The target is a GAF domain-containing protein from Holdemanella.

Target sequence: MQIIIRYELVINEALHSALMLDTPDEQIDEFIRFFGKHIGCDRIYIFEDNKKEHVTDNTYEWCHHGIESEMDYLQGVDMDIIDWWYKAFGKKENVIIRDVETIKNEHVYTYNTLKIQNVKRLVICPIRYKNEISGFFGVDNPPIDDHLGLTTFLDMIATLVISFLKIRNSQNKFKREAKLSGYSALGQIYTSMHYINVKTNRFHIVKMERKF

Starting antibody Fv, with heavy and light chains each numbered sequentially: VH: EVQLQQSGPELVQPGASVKISCKTSGYTYTRYTIHWVKQSHGKSLEWIGGIKFGSGTASYKQSFKDKATLTVDKSSSTAYMELNSLTSEDSAVYYCATRGTKYWGQGTLVTVSA VL: DILLTQSPAILSVSPGERVSFSCRASQSIDAFLHWFQQRINGSPRLLIEYAANLLSGIPSRFSGSGSGTDFTLTINSVESEDIADYYCQQVEKKLLTFGSGTKLEIK

Predicted structure:
């Protein structure tokens, strides 16, 4: 009970901090930065799957001071390299690797990928949308002494990450449609502004006035 | 499917600048990287740098830091590379690539006339 | 910085022959080496990731091997469509470096 109360308070503070920022990308960056610092890990990240192309992309990453970024190099990663992670996710399990050296013989391609990043241990949670795996959320090199609650905490964070990704996708769609039709423009004279309500984690439309 | 469409060939004079474009389509995310690669005639591929589409943050190979400038326009899903102070050594085909280096544009020929 | 040396510069073979392309790194890059094909007037095409991982849609006559500093791309039975330049690329150390290339010709 005490651990769950602490995590809920931290999540509330992270949400408040993130939702004060203007764009979904900034909000997601602040959200994971807050948790990366709280956990004390080397990296915290989000990967989003493209099942049609059978790849996964690192779309957001926070690195602790002095830790090199891997995001630019973890693009179009073949999902076969980590297929056994998706099998675990299908069993509603998280992936916990307490020592990367233990997977060297059984999962050589996963091992090689983690080794080059100087990853010694990691915890990975699936990101689910409508009961399907859409990616994963994870941490590299978390402190050894607190594995008990970490997976539960990361599961709670992963659920909220889905909400931020939905907001991003909706705003990208709206912005794209406004560009295509907003200047046809004169057939639909005004567009409404969307306003994000930071207090309730809901979106509100804020009317935008555009001068021609 | 992710696709890259580059701008057409450029013929430029020494000392001028050129800006070439790379339009992306097929992404559902905004946080991807566009890499730029130079290939001089009859020579190997040379990485110039990369730019994150979401943040606009660019990184460069040391030899190109003073030659190339990478930018993005998120509203049009287009990345740009500007090459300055052109010399004959800058005559090459320039590629953009994404999803790591899995998907490539068709290339843009830049010719610097003598 | 990491240097990738490909040899030979030109391979000339008959159709149906087995051919091997060599790429040597100046320092160990474990298995973080990719192989590309570039046909004349074409863009580079990724064939193999991480030394040996054949991409979907690439003919099974292509294979890769090696780790550390010595890497090999092999075409088991060369076809006329395989006429191209072949490049290795390293991704270790966060700098994308390409090899010098090997041109494949058909006799």
């Amino acid at each position: 009970m005490q651990i769950i109360i602490r995590y809920e308070l931290v999540i509330n503070e992270a949400l408040h901090s993130a939702l004060m920022l203007d764009t979904p990308d900034e909000q997601i960056d602040e959200f994971i930065r807050f948790f990366g610092k709280h956990i004390g890990c080397d990296r915290i990240y989000i990967f989003e799957d493209n099942k049609k192309e059978h790849v996964t992309d690192n779309t957001y990453e926070w690195c602790h001071h002095g830790i090199e970024s891997e995001m630019d190099y973890l693009q179009g990663v073949d999902m076969d390299i980590i297929d056994w992670w998706y099998k675990a996710f299908g069993k509603k399990e998280n992936v916990i690797i307490r020592d990367v050296e233990t997977i060297k013989n059984e999962h050589v391609y996963t091992y090689n990928t983690l080794k080059i990043q100087n990853v010694k241990r990691l915890v990975i949670c699936p990101i689910r949308y409508k009961n399907e795996i859409s990616g994963f959320f994870g941490v590299d090199n978390p402190p050894i002494d607190d594995h008990l609650g970490l997976t539960t905490f990361l599961d709670m964070i992963a659920t909220l990450v889905i909400s931020f990704l939905k907001i991003r996708n909706s705003q990208n769609k709206f912005k794209r449609e406004a560009k295509l039709s907003g200047y046809s423009a004169l057939g639909q004279i005004y567009t409404s502004m969307h306003y994000i309500n930071v207090k309730t984690n809901r979106f509100h439309i804020v009317k935008m006035e555009r001068k021609f | 499917e992710v696709q890259l469409q580059q701008s057409g060939p450029e013929l430029v004079q020494p000392g001028a600048s050129v800006k070439i474009s790379c339009k992306t389509s097929g992404y559902t995310y905004t946080r991807y990287t566009i890499h730029w690669v130079k290939q001089s005639h009859g020579k190997s591929l040379e990485w110039i740098g990369g730019i994150k589409f979401g943040s606009g943050t660019a990184s460069y190979k040391q030899s190109f830091k003073d030659k190339a400038t990478l930018t993005v326009d998120k509203s049009s899903s287009t990345a740009y590379m500007e090459l300055n102070s052109l010399t004959s050594e800058d005559s090459a085909v320039y590629y953009c690539a994404t999803r790591g280096t899995k998907y490539w544009g068709q290339g843009t020929l830049v010719t610097v006339s003598a | 910085d990491i240097l990738l040396t490909q040899s030979p510069a030109i391979l000339s073979v008959s159709p149906g022959e087995r051919v091997s392309f060599s790429c040597r790194a100046s320092q160990s890059i474990d298995a973080f080496l990719h192989w590309f094909q570039q046909r004349i007037n074409g863009s580079p095409r990724l064939l193999i990731e991480y030394a040996a991982n054949l991409l979907s849609g690439i003919p099974s006559r292509f294979s890769g091997s090696g780790s550390g500093t010595d890497f090999t791309l092999t075409i088991n039975s060369v076809e006329s469509e395989d006429i191209a330049d072949y490049y290795c690329q390293q991704v270790e150390k966060k700098l994308l470096t390409f090899g010098s290339g090997t041109k494949l010709e058909i006799k």

All structures and binding outcomes here are computer predictions, and none has been measured.

## Step 1: heavy 31 and 99

Heavy R31→S + heavy R99→Y is predicted to bind more weakly than the starting design, which remains the parent. In the parent, heavy R31 in CDR-H1 forms a salt bridge with target D29 and rests against D25, T59 and Y60. Heavy R99 in CDR-H3 pairs with target E53 and D57 and lies along V55, Q75 and G76. The variant cannot be placed reliably, plausibly because both substitutions take positive charge away from an acidic surface.

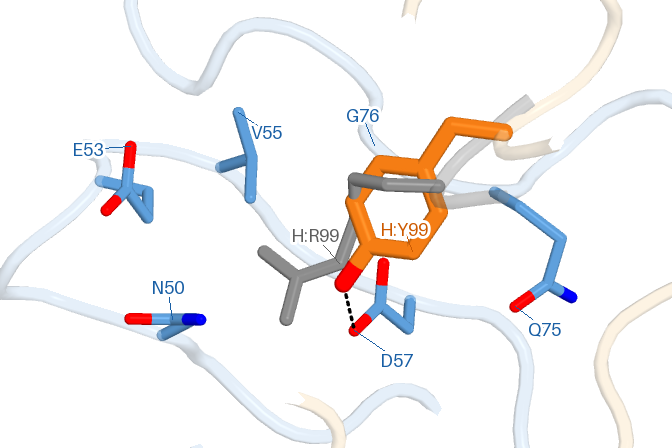
Heavy R99→Y near target E53, V55 and D57, with the old side chain in gray, the new one in orange and target residues in blue. Only one of the repeated predictions is pictured each time, with dashes for its possible hydrogen bonds; the text follows the consensus of the predictions, so the two can differ.

## Step 2: heavy 99

Heavy R99→Q alone is expected to hurt binding and is dropped. Glutamine can donate hydrogen bonds, but it is shorter than arginine and cannot form salt bridges with target E53 and D57. Its own contacts are unknown because the modelled arrangement is uncertain.

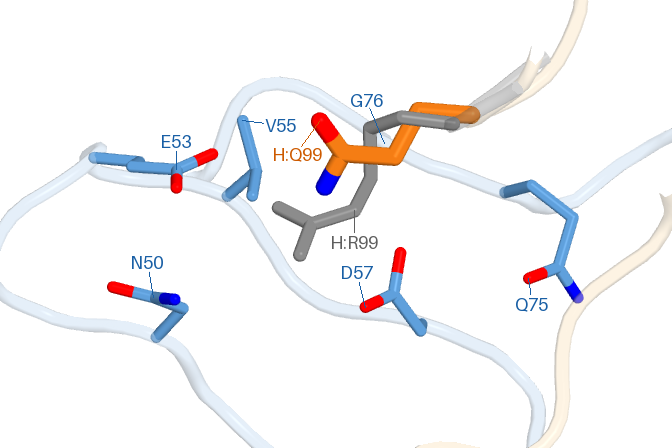
Heavy R99→Q, overlaid on the parent's pose, near target E53, V55 and D57.

## Step 3: heavy 99

With heavy R99→L, predicted affinity is lower, and the parent stands. Leucine might suit target V55, but it offers nothing to the neighboring carboxylates. No dependable binding geometry emerges, suggesting that nonpolar contact cannot replace the charge.

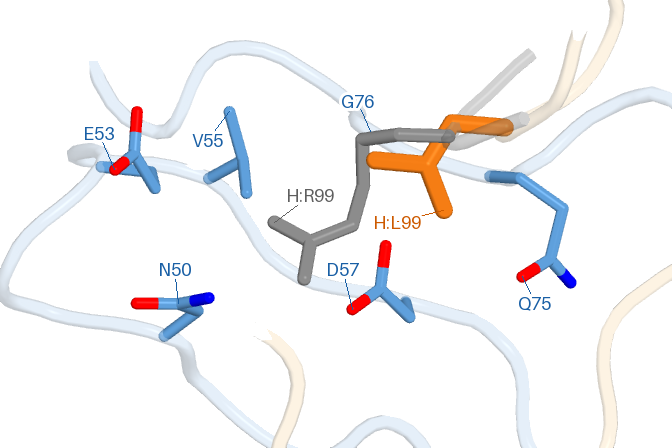
Heavy R99→L beside target E53, V55 and D57.

## Step 4: heavy 29

Heavy Y29→I is predicted to destabilize the complex and is not kept. The CDR-H1 tyrosine lies against target T59, in a strand. Its ring may provide a broad contact or support the loop in a way that branched isoleucine cannot, although the variant's placement is too uncertain to tell.

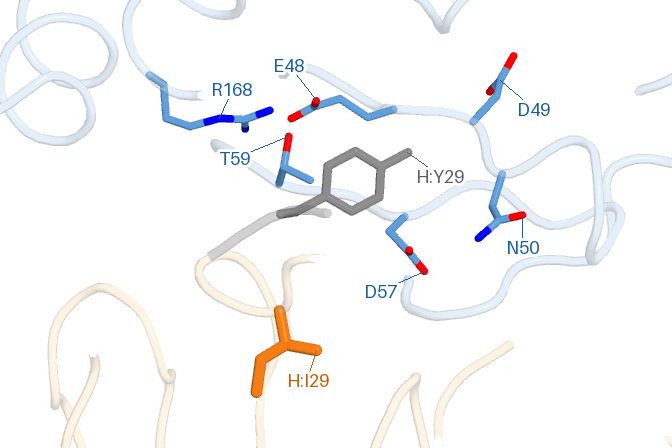
Heavy Y29→I, overlaid on the parent's pose, near target D57, T59 and R168.

## Step 5: heavy 31, light 94 and 95

Heavy R31→K + light K94→L + light L95→I is predicted to bind more weakly, leaving the parent unchanged. Lysine keeps the charge at heavy 31 but lacks arginine's flat, hydrogen-bonding head. In CDR-L3, leucine gives up the charge that pairs light K94 with target E68 and E70, while light L95 has no persistent contact to lose. The variant's orientation is unresolved, and no single substitution can be blamed.

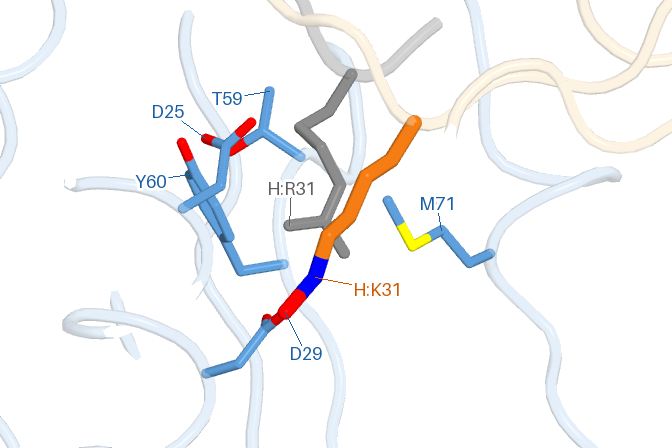
Heavy R31→K near target D25, D29, T59 and Y60.

## Step 6: heavy 52, light 92 and 94

Heavy K52→R + light E92→Y + light K94→R is predicted to bind more tightly and becomes the parent. In CDR-H2, the lysine only grazes target D72, whereas heavy R52 forms a salt bridge with it, hydrogen-bonds to S69 and lies against M71. Light Y92 turns a marginal contact with target I116 into nonpolar packing.

Light R94 keeps the salt bridge to target E70 and the packing against Y73, and adds a backbone hydrogen bond with Y73. It loses the lysine's pairing with target E68, but also its unfavorable closeness to R43. Elsewhere, heavy R31 and H35 gain hydrogen bonds to the backbones of target T59 and D72, respectively, while heavy V2 loses its bond to target E53. Any of the substitutions could contribute to the gain.

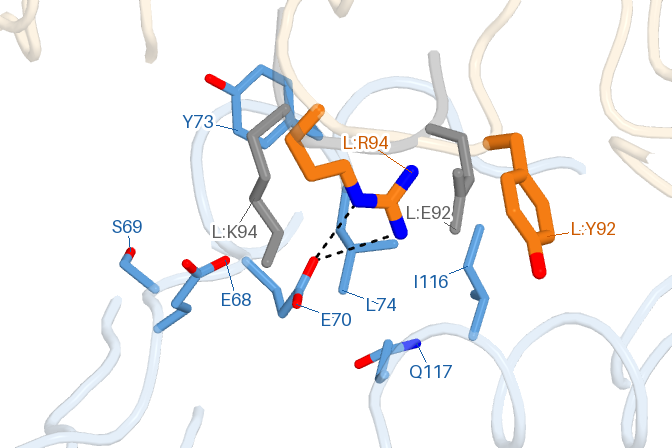
Light K94→R + light E92→Y near target E70, Y73 and I116.

## Step 7: heavy 99

Predicted affinity is much lower with heavy R99→S, which is discarded. Serine has neither the reach nor the charge to span target E53 and D57, and the complex is poorly defined. The contacts gained in step 6 apparently cannot compensate.

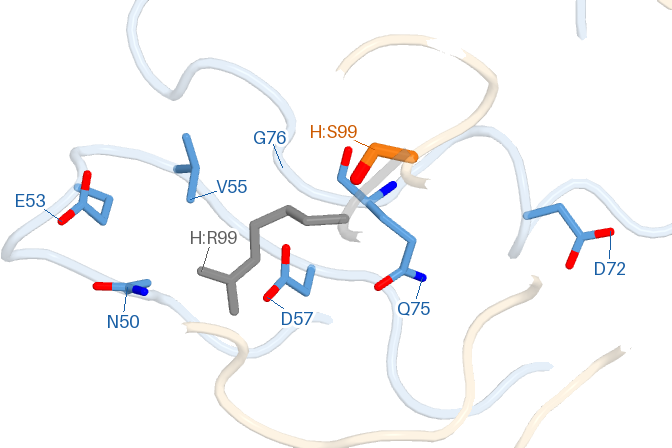
Heavy R99→S near target E53, V55 and D57.

## Step 8: light 49

Light E49→Q is predicted to stabilize the complex and is carried forward. This framework glutamate places a negative charge close to target D78. Glutamine, similar in size but neutral, hydrogen-bonds to the backbone of target G76 and D78, and heavy T33 and G100 gain hydrogen bonds with target Q75. Relieving the repulsion probably lets this target loop settle against both chains.

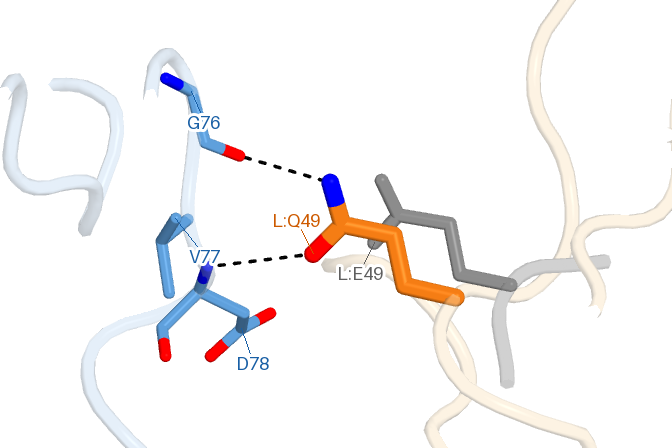
Light E49→Q beside target G76, V77 and D78.

## Step 9: heavy 28 and light 31

Heavy T28→Q + light A31→Q is expected to help binding, and both enter the parent. The original residues, in CDR-H1 and CDR-L1, scarcely reach the target. Heavy Q28 makes a backbone hydrogen bond with target N172. Light Q31 lies against target Y109 and hydrogen-bonds to its backbone and to N112. A longer polar side chain appears to suit this helix, though the two substitutions are not tested separately.

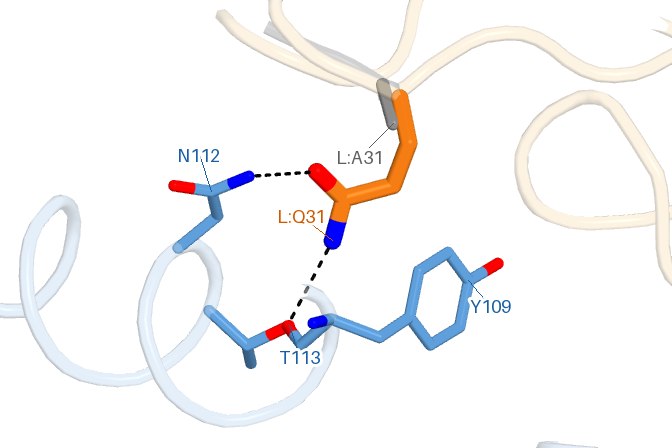
Light A31→Q near target Y109, N112 and T113.

## Step 10: heavy 31 and 99

Heavy R31→D + heavy R99→Y is predicted to bind far more weakly and is set aside. Aspartate brings a negative charge to the position facing target D25 and D29, while tyrosine cannot keep the salt bridges to E53 and D57. Repulsion on top of lost attraction is a likely cause, but the model finds no trustworthy arrangement in which to check this.

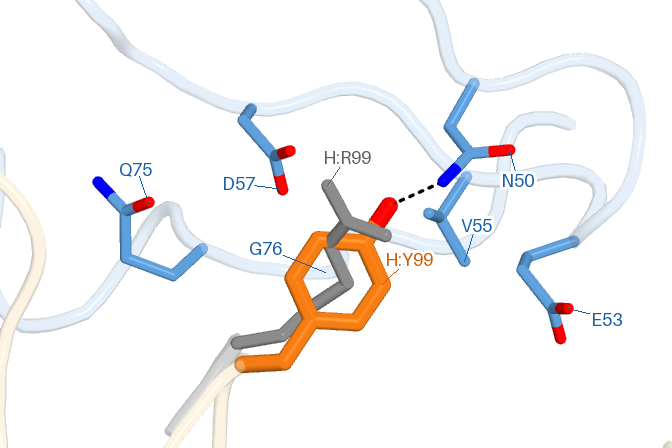
Heavy R99→Y near target E53, V55 and D57.

## Step 11: heavy 102

With heavy K102→R, predicted affinity is higher, making this the new parent. The CDR-H3 lysine forms a salt bridge and a hydrogen bond with target E53. Arginine gives these up, keeps the contact with target V55, and packs against G76 while hydrogen-bonding to its backbone. Heavy Y29 loses contact with target D57 and R168, and heavy R99 with target V55. Arginine may fit the loop better, but this mixed exchange does not clearly explain the gain.

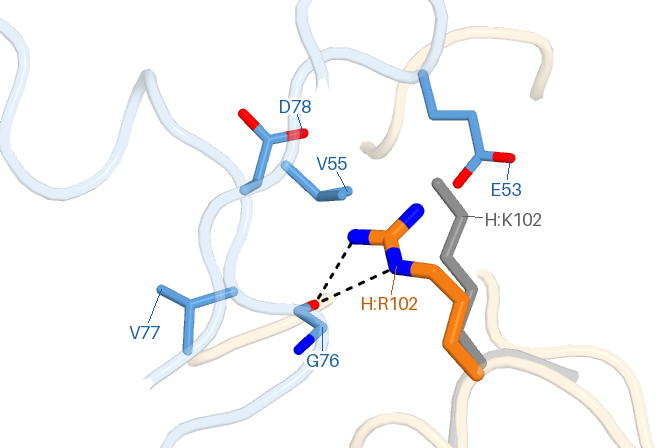
Heavy K102→R among target E53, V55 and G76.

## Step 12: heavy 30 and light 55

Heavy T30→R + light L55→Q leaves predicted affinity essentially unchanged, so the parent is retained. Heavy T30 hydrogen-bonds to target D25, whereas the arginine finds no lasting partner despite the acidic surroundings. In CDR-L2, light Q55 replaces leucine's packing against target D78 with a hydrogen bond. The effects may cancel, or both may be small.

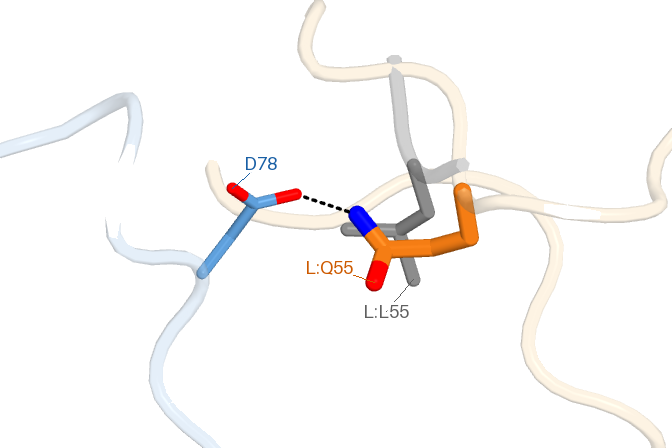
Light L55→Q beside target D78.

## Step 13: heavy 31, light 92 and 94

Heavy R31→M + light Y92→M + light R94→V is predicted to destabilize the complex substantially and is not adopted. Much of the packing survives: heavy M31 against target T59 and Y60, light M92 against target I116, and light V94 against target Y73. However, the salt bridges to target D25, D29 and E70 disappear, as do the hydrogen bonds from heavy R31 and G100 to the target backbone. This suggests that packing alone is insufficient at these sites.

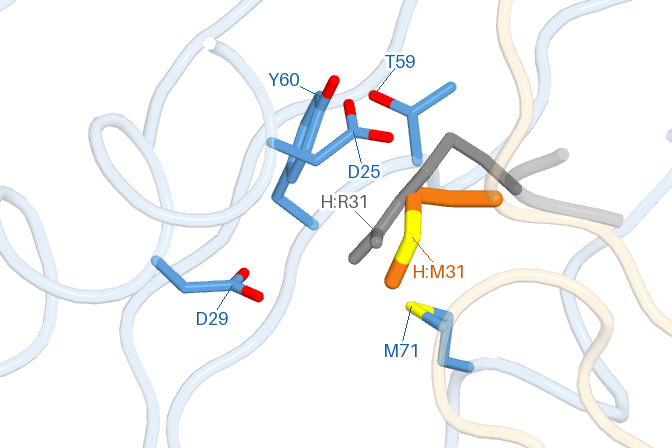
Heavy R31→M near target D25, D29, T59 and Y60.

## Step 14: heavy 52, light 32 and 94

Heavy R52→V + light F32→Q + light R94→L is expected to hurt binding greatly, and the parent is kept. Heavy R52 engages target E61, S69, M71 and D72, whereas valine only brushes D72. Light F32 covers target N112, T113 and I116, of which glutamine retains just I116. Light L94 stays against target Y73 but cannot pair with E70. The losses of charge and aromatic surface may both matter, and renewed contact between heavy Y29 and target D57 does not offset them.

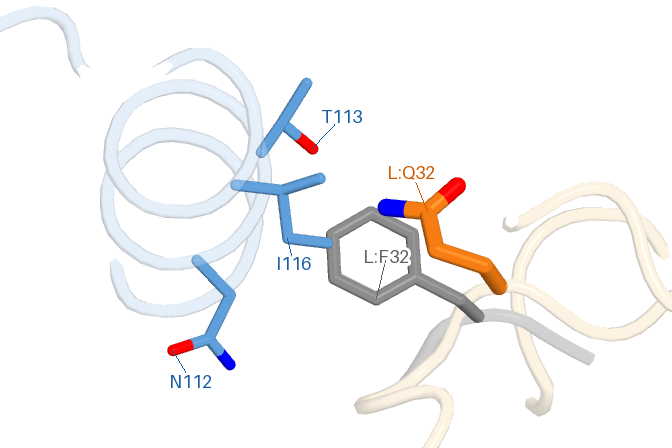
Light F32→Q beside target N112, T113 and I116.

## Step 15: heavy 31, 100 and 102

Heavy R31→D + heavy G100→D + heavy R102→K gives much lower predicted affinity and is rejected. Besides reversing the charge facing target D25 and D29, it undoes step 11 and adds an acidic side chain where heavy G100 pairs backbone to backbone with target Q75. Repulsion and crowding are both plausible, but the variant's position on the target is too uncertain to distinguish them.

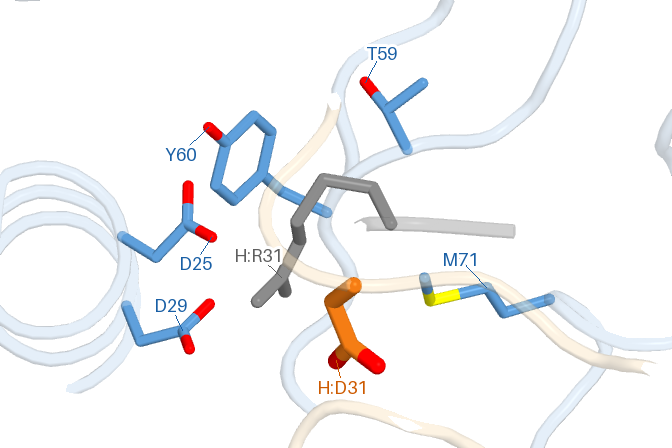
Heavy R31→D, overlaid on the parent's pose, near target D25, D29, T59 and Y60.

## The resulting design

The best design is the parent from step 11, which carries heavy T28→Q + heavy K52→R + heavy K102→R + light A31→Q + light E49→Q + light E92→Y + light K94→R. It is predicted to bind much more tightly than the starting design, with a confidently modelled interface.

Final sequence: VH: EVQLQQSGPELVQPGASVKISCKTSGYQYTRYTIHWVKQSHGKSLEWIGGIRFGSGTASYKQSFKDKATLTVDKSSSTAYMELNSLTSEDSAVYYCATRGTRYWGQGTLVTVSA VL: DILLTQSPAILSVSPGERVSFSCRASQSIDQFLHWFQQRINGSPRLLIQYAANLLSGIPSRFSGSGSGTDFTLTINSVESEDIADYYCQQVYKRLLTFGSGTKLEIK

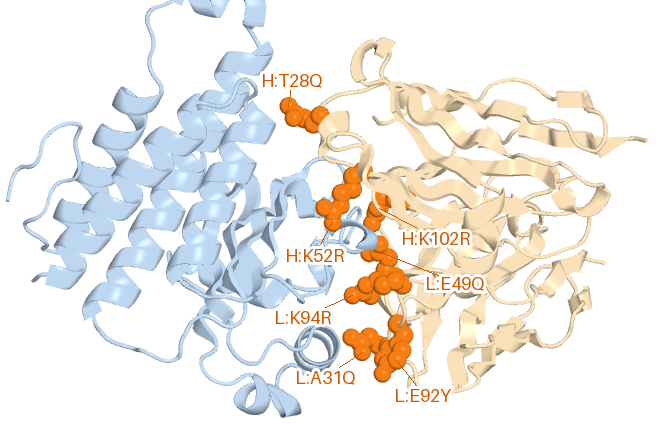
The final complex, with the target in pale blue, the binder in pale orange and side chains that differ from the start as orange spheres.

## What the predictions favor

The predictions favor arginines facing the target's acidic patches: heavy 99 at target E53 and D57, heavy 31 at D25 and D29, heavy 52 at E61 and D72, and light 94 at E70. The evidence is firmest for heavy 99, since the others change only in combination.

Along the target loop from Q75 to D78, they favor backbone hydrogen bonding through light Q49, heavy R102 and heavy G100. The target helix from Y109 to I116 appears to suit aromatic packing by light F32 and Y92, with polar contacts from light Q31. Tyrosine is preferred to isoleucine at heavy 29.

The changes to avoid are acidic residues beside target carboxylates and neutral replacements for the salt-bridging arginines, even where packing survives. Extra positive charge without a partner, as at heavy 30, shows no predicted benefit.